Biochemist: The target is a Post-SET domain-containing protein from an Actinomycetes bacterium, possibly just one domain of it.

Its sequence is: MDAERERRIGLNESVLREVNERIEQAADSFGLGDQPLNLVCECGDPTCVAQITMTPSEYESLRAEPTHFAVAPGHEIADVEQVVERRKGYDVIRKHEGDPAGIARETDPRG

The starting design, a 71-residue minibinder, is: NSEEEGLSEEERELRELIEEMKKRIMRSIRSLERKAVEKMGMSEKEAEALVADLKEFVENMEFPIKVDELQ

Here is the predicted structure of the unmutated complex.
Amino acid sequence: MDAERERRIGLNESVLREVNERIEQAADSFGLGDQPLNLVCECGDPTCVAQITMTPSEYESLRAEPTHFAVAPGHEIADVEQVVERRKGYDVIRKHEGDPAGIARETDPRG
Amino acid sequence: NSEEEGLSEEERELRELIEEMKKRIMRSIRSLERKAVEKMGMSEKEAEALVADLKEFVENMEFPIKVDELQ
């Protein structure tokens, strides 16, 4: 695995996390409560077009760990991350320790 | 040669990919806009105004994809 590619994967995931963060914040400001949200898949594949669905409560649980991302089922990139939970409609992945996790922590929108 | 006319095929593919990513994100934003109308009783104009900043954020965000990552 090329270190440059690992970095690009992590940065792409962080961009998509930032988008989802803004979507969830907007939903909260609208007073939508715990209505399911249509979010973007946070995988590192720049050609991904998948949507994922989760409630704000599920999203908040996801963001409690800065190395965790939500992806459409089967969209994990095994070189840099592993699935730690499978749910209906999305998987939770955790970045491998090292550069992948480091990028995730450095770009944490809540840290 | 001009900067725009000198773009390689890979650079054009990158631009198209970024536009597709923006379209994907816009679908999620439109879904949120629709929920504001349907669940909170906002007018379509009010809901559009509330997501306008989010749309602008997406239009101006930098995507960390390089030409050599396309293939």

Where does it sit?

Structural biologist: Against a target helix bearing V15, V19, R22, I23 and F30, and the neighbouring strands and loops, including P46 to V49. The binder covers this site with two helices and adjoining loops. All structures here are predicted, and every effect is computed from them rather than measured.

Biochemist: The first round is L32V. What does that leucine do?

Structural biologist: It sits in the binder's first helix, against the target's I23, A27 and F30. With valine, predicted affinity falls, so the starting design remains the incumbent, the best so far. No reliable pose emerges, but valine probably lacks the reach to fill this hydrophobic patch.

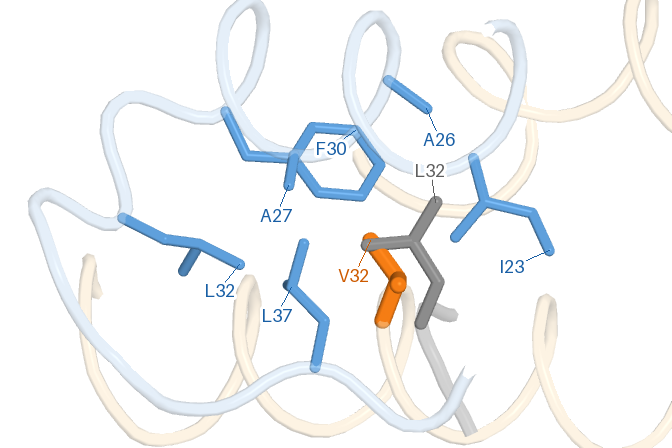
L32V, with the old side chain gray, the new one orange, and target residues including I23, A27 and F30 blue. Each close-up shows one of several predicted models, with close polar atoms joined by dashes; the text follows the consensus of the predictions, so the two can differ.

Biochemist: What about F57Y/I65V?

Structural biologist: F57, in the second helix, lies against the target's E18 and R22, while loop residue I65 grazes target R8. This pair is expected to be a weaker binder. Its placement is uncertain, and I cannot separate the added hydroxyl from the shortened loop side chain.

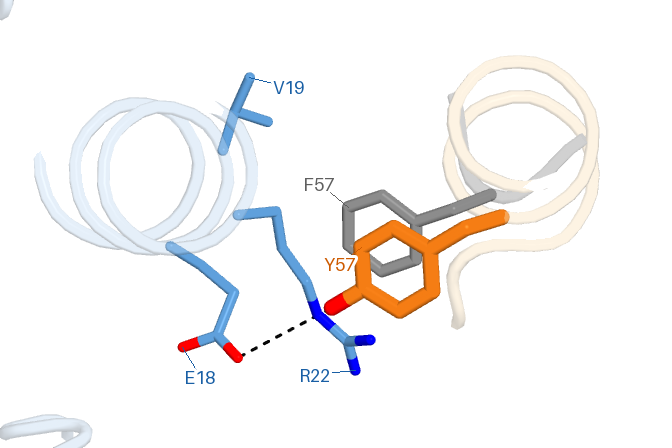
F57Y beside target E18, V19 and R22.

Biochemist: And I25F, in the first helix?

Structural biologist: I25 rests on the target's V19. Predicted binding is reduced. There is no dependable pose to inspect, though a rigid ring may fit poorly where a branched aliphatic side chain meets the target helix.

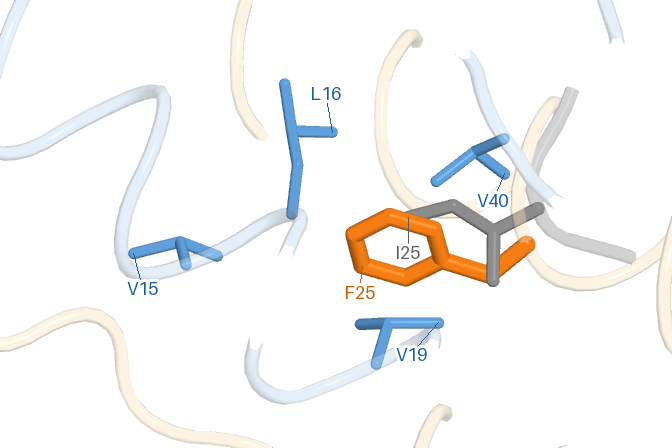
I25F with target V15, L16, V19 and V40.

Biochemist: How does L54Y fare?

Structural biologist: L54 reaches from the second helix to the target's R22 and I23. Predicted affinity falls with tyrosine, and the variant cannot be placed with confidence. One possibility is that its hydroxyl enters a largely nonpolar spot without a hydrogen-bond partner.

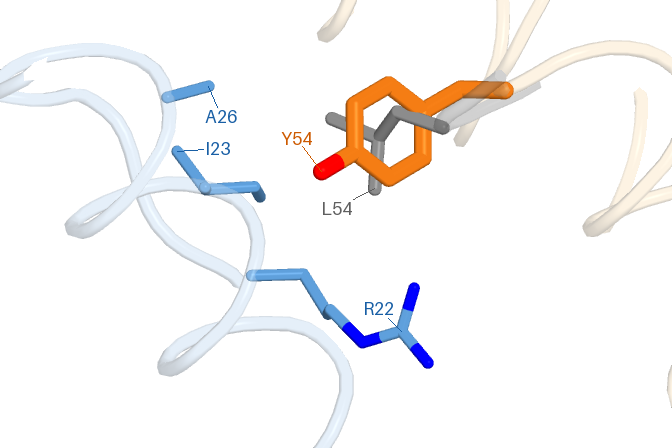
L54Y laid onto the earlier design's pose, near target R22, I23 and A26.

Biochemist: What happens with F57Q?

Structural biologist: That removes the ring lying on target E18 and R22. Predicted binding is essentially unchanged, and the incumbent stays. Glutamine still leans on R22 and also hydrogen-bonds to it, so a polar interaction may make up for the lost aromatic packing.

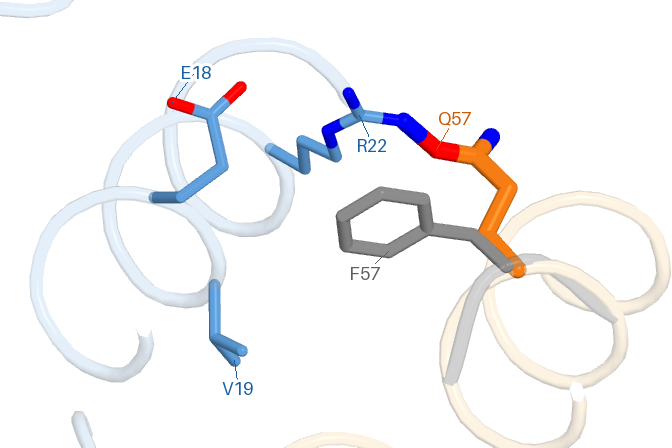
F57Q alongside target E18, V19 and R22.

Biochemist: And I25L/L54E together?

Structural biologist: The isoleucine touches target V19, and the leucine target R22 and I23. The variant is expected to be a weaker binder and has no well-defined pose. Burying a carboxylate near I23 could cost more than any attraction to R22 repays, but the altered branching at position 25 might also matter.

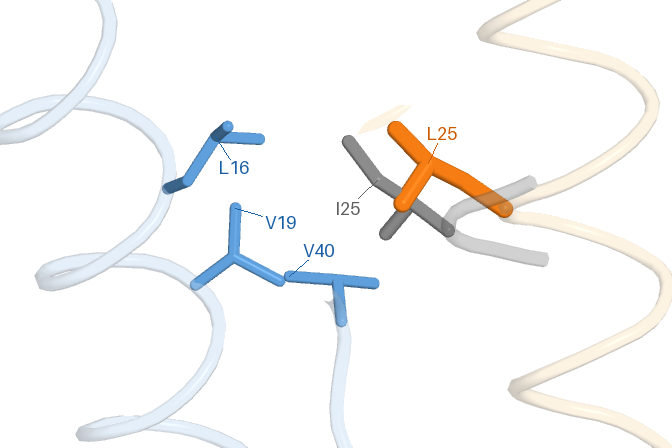
I25L overlaid on the earlier design's pose, with target L16, V19 and V40.

Biochemist: What does M42L/F57R do?

Structural biologist: M42, in the loop between the binder's helices, contacts target F30, while F57 meets target E18 and R22. Predicted binding is reduced, with no trustworthy geometry. Arginine might be repelled by R22 despite the nearby E18, or leucine might suit F30 less well than flexible methionine does.

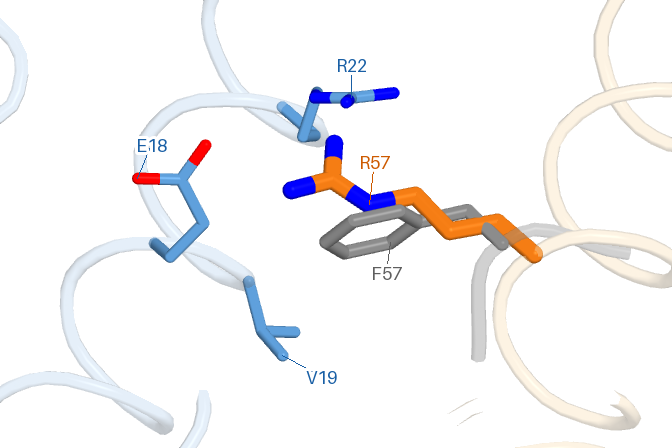
F57R placed on the earlier design's pose, beside target E18, V19 and R22.

Biochemist: How about L54F?

Structural biologist: This again replaces the leucine against target R22 and I23. Predicted affinity rises, making L54F the incumbent. Phenylalanine keeps both partners, plausibly offering more nonpolar surface without tyrosine's hydroxyl.

The pose also shifts. Binder A47 now meets target F30, binder K39 hydrogen-bonds to target Q35, and binder R24 moves its hydrogen bond from the backbone of target C48 to that of V49. R24 leaves target L16, and binder L17 leaves target P46, so the benefit may not be purely local.

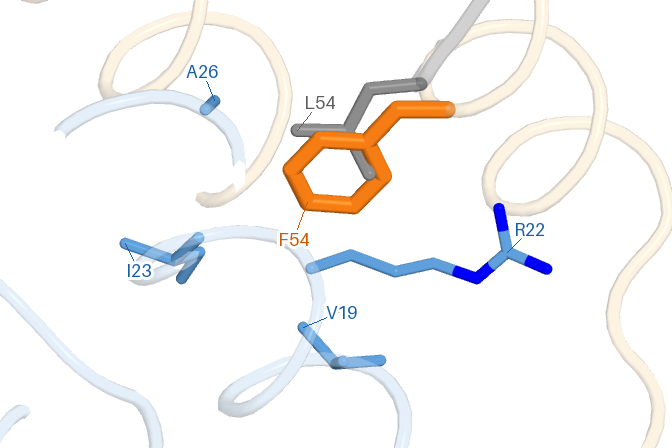
L54F with target V19, R22, I23 and A26.

Biochemist: What does the same substitution do elsewhere, as L32F?

Structural biologist: In the incumbent, binder L32 touches the target's A27 and F30. Predicted affinity falls sharply, and no convincing pose remains. Since valine also loses here, I infer a space that suits leucine's size and shape quite closely.

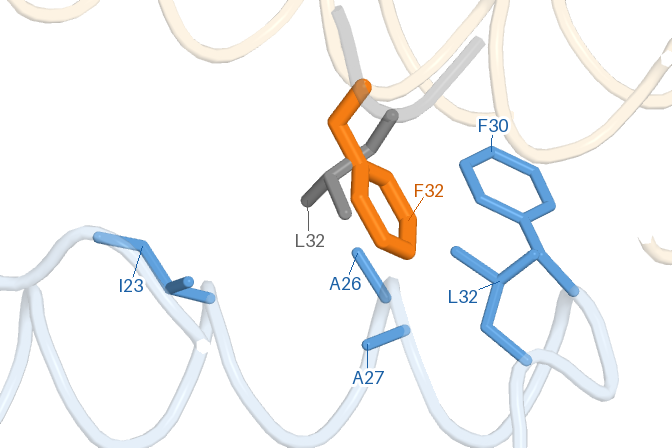
L32F superimposed on the earlier design's pose, near target I23, A27 and F30.

Biochemist: And M21K?

Structural biologist: M21, in the first helix, only brushes the target's L16, P46 and C48. The lysine variant is expected to be a much stronger binder and becomes the incumbent. K21 hydrogen-bonds to the backbone of target P46 and C48 and lies against T47. Backbone carbonyls in a loop are often free to accept hydrogen bonds, so lysine's ammonium group probably turns a marginal contact into an anchor.

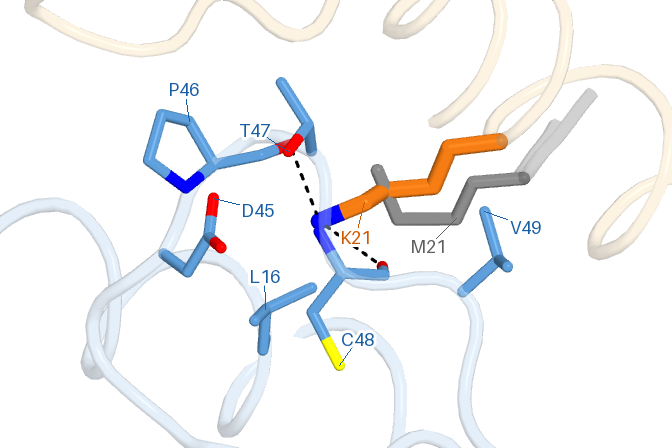
M21K beside target L16 and D45 through V49.

Biochemist: What about E69Q, near the binder's C terminus?

Structural biologist: E69 forms a salt bridge with target R8 and touches R5, but also sits near the target's negatively charged D2. Predicted binding stays about the same, so the substitution is not kept. Glutamine makes no persistent contact. Losing an attraction and a repulsion together may roughly cancel out.

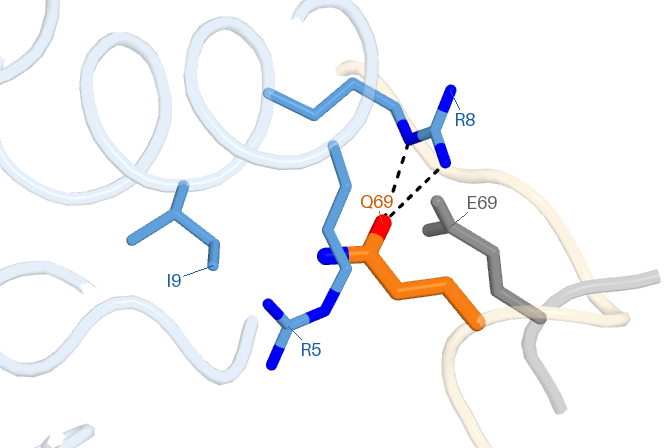
E69Q with target R5, R8 and I9.

Biochemist: How does the round with F54W/F63Q go?

Structural biologist: F54 now contacts target V19, R22 and I23. F63, in the binder's C-terminal loop, nestles among target N12, V15, L16 and P46. Predicted binding is greatly reduced. Tryptophan trades V19 for A26, glutamine retains only P46, and binder M61 also loses target V19. Poorer hydrophobic coverage of the target helix is a likely cause, though neither substitution can be blamed alone.

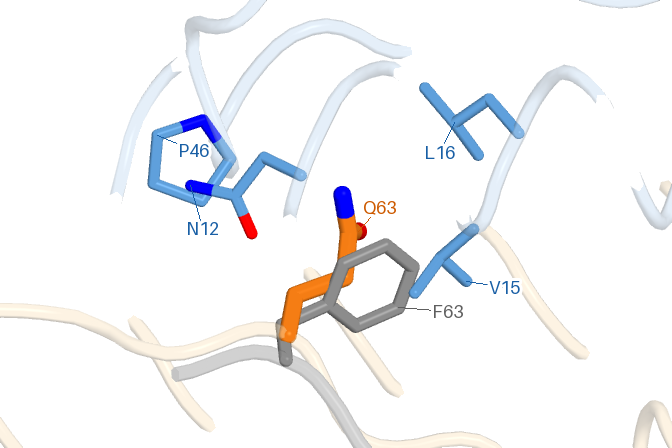
F63Q among target N12, V15, L16 and P46.

Biochemist: And S28L/P64V?

Structural biologist: S28, in the first helix, makes only glancing contact with target N38 and Q51, and loop residue P64 lies on target R8, L11 and N12. Predicted binding is improved, and both substitutions join the incumbent. Leucine settles against Q51, while valine keeps R8 and L11 and hydrogen-bonds to N12 through its backbone. Unlike proline, valine has an amide hydrogen to donate, which may explain that bond. Either change, or both, could supply the gain.

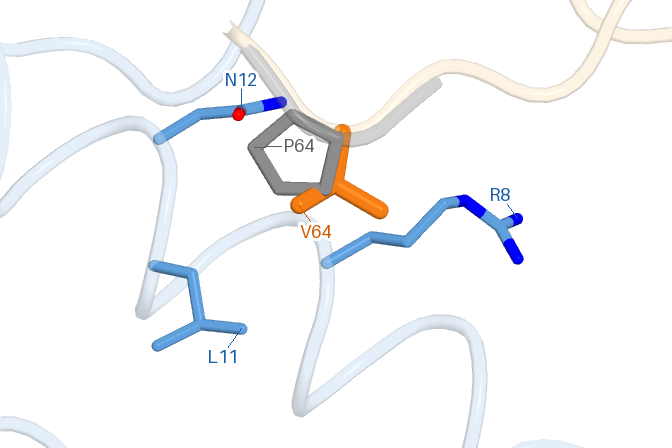
P64V next to target R8, L11 and N12.

Biochemist: What comes of V51I/F63V?

Structural biologist: V51, in the second helix, touches target F30, and F63 still spans target N12, V15, L16 and P46. Predicted affinity falls. Isoleucine keeps F30, but valine reaches only P46. Binder M61 loses target V19, although binder L32 picks up target A26 and A27. Both replacements of F63 shed the same contacts, which suggests that its ring matters, but each comes with a second substitution.

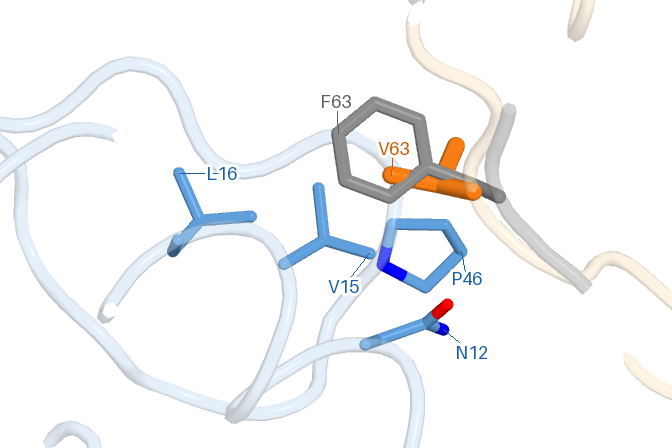
F63V with target N12, V15, L16 and P46.

Biochemist: What about E48A?

Structural biologist: E48, in the second helix, has no lasting contact with the target. Predicted binding is effectively unchanged, and the incumbent keeps its glutamate. Alanine makes no steady contact either, so this position probably contributes little to the interface.

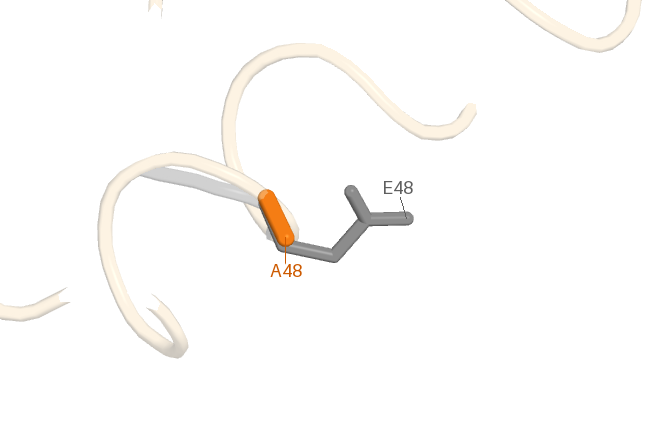
E48A, with no target residue close enough to be drawn.

Biochemist: And E33S?

Structural biologist: E33, in the first helix, just skims target F30. The serine variant is expected to be a weaker binder and is dropped. Serine sits against F30, and binder L28, L32 and F57 gain contacts with target L39, L32 and V19, respectively. However, binder A47 and V51 lose F30, and binder L50 loses target S29. The second helix's loosened hold may outweigh those gains, though the contacts do not explain why it loosens.

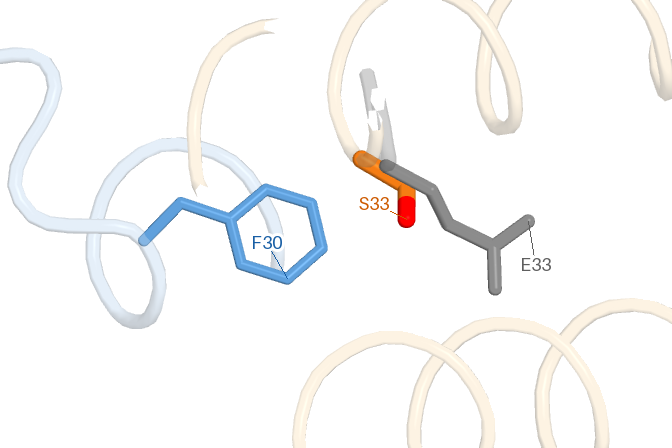
E33S beside target F30.

Biochemist: Which design comes out best overall?

Structural biologist: The one carrying M21K/S28L/L54F/P64V. Its interface is confidently predicted, and it is expected to be a much stronger binder than the starting design.

Its sequence is: NSEEEGLSEEERELRELIEEKKKRIMRLIRSLERKAVEKMGMSEKEAEALVADFKEFVENMEFVIKVDELQ

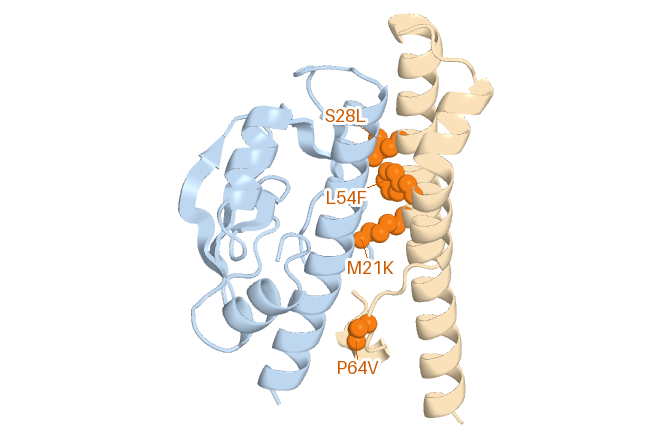
The whole final complex, with the target pale blue, the binder pale orange, and side chains that differ from the start as orange spheres.

Biochemist: So what does this target want from a binder?

Structural biologist: The predictions favor hydrophobic coverage along the target helix, with a polar anchor beside it. That anchor is lysine at binder position 21, which in the final model hydrogen-bonds to the backbone of target D45, P46 and C48. Phenylalanine at 54 covers target V19, R22 and I23, isoleucine at 25 meets V19 and V40, and leucine at 32 fits against I23 and F30. Binder A36, M42, A47, L50 and V51 complete the cluster around F30.

Paired substitutions give less certain support for phenylalanine at 63, over target V15 and L16, and for leucine at 28 together with valine at 64. There is some latitude elsewhere, since positions 57 and 69 tolerate glutamine, and 48 tolerates alanine.

The predictions argue against valine or phenylalanine at 32, phenylalanine at 25, tyrosine at 54 and serine at 33. More tentatively, they disfavor a charge or tryptophan at 54 and a smaller side chain at 63. Extra bulk appears to help only where both its shape and its polarity suit the site.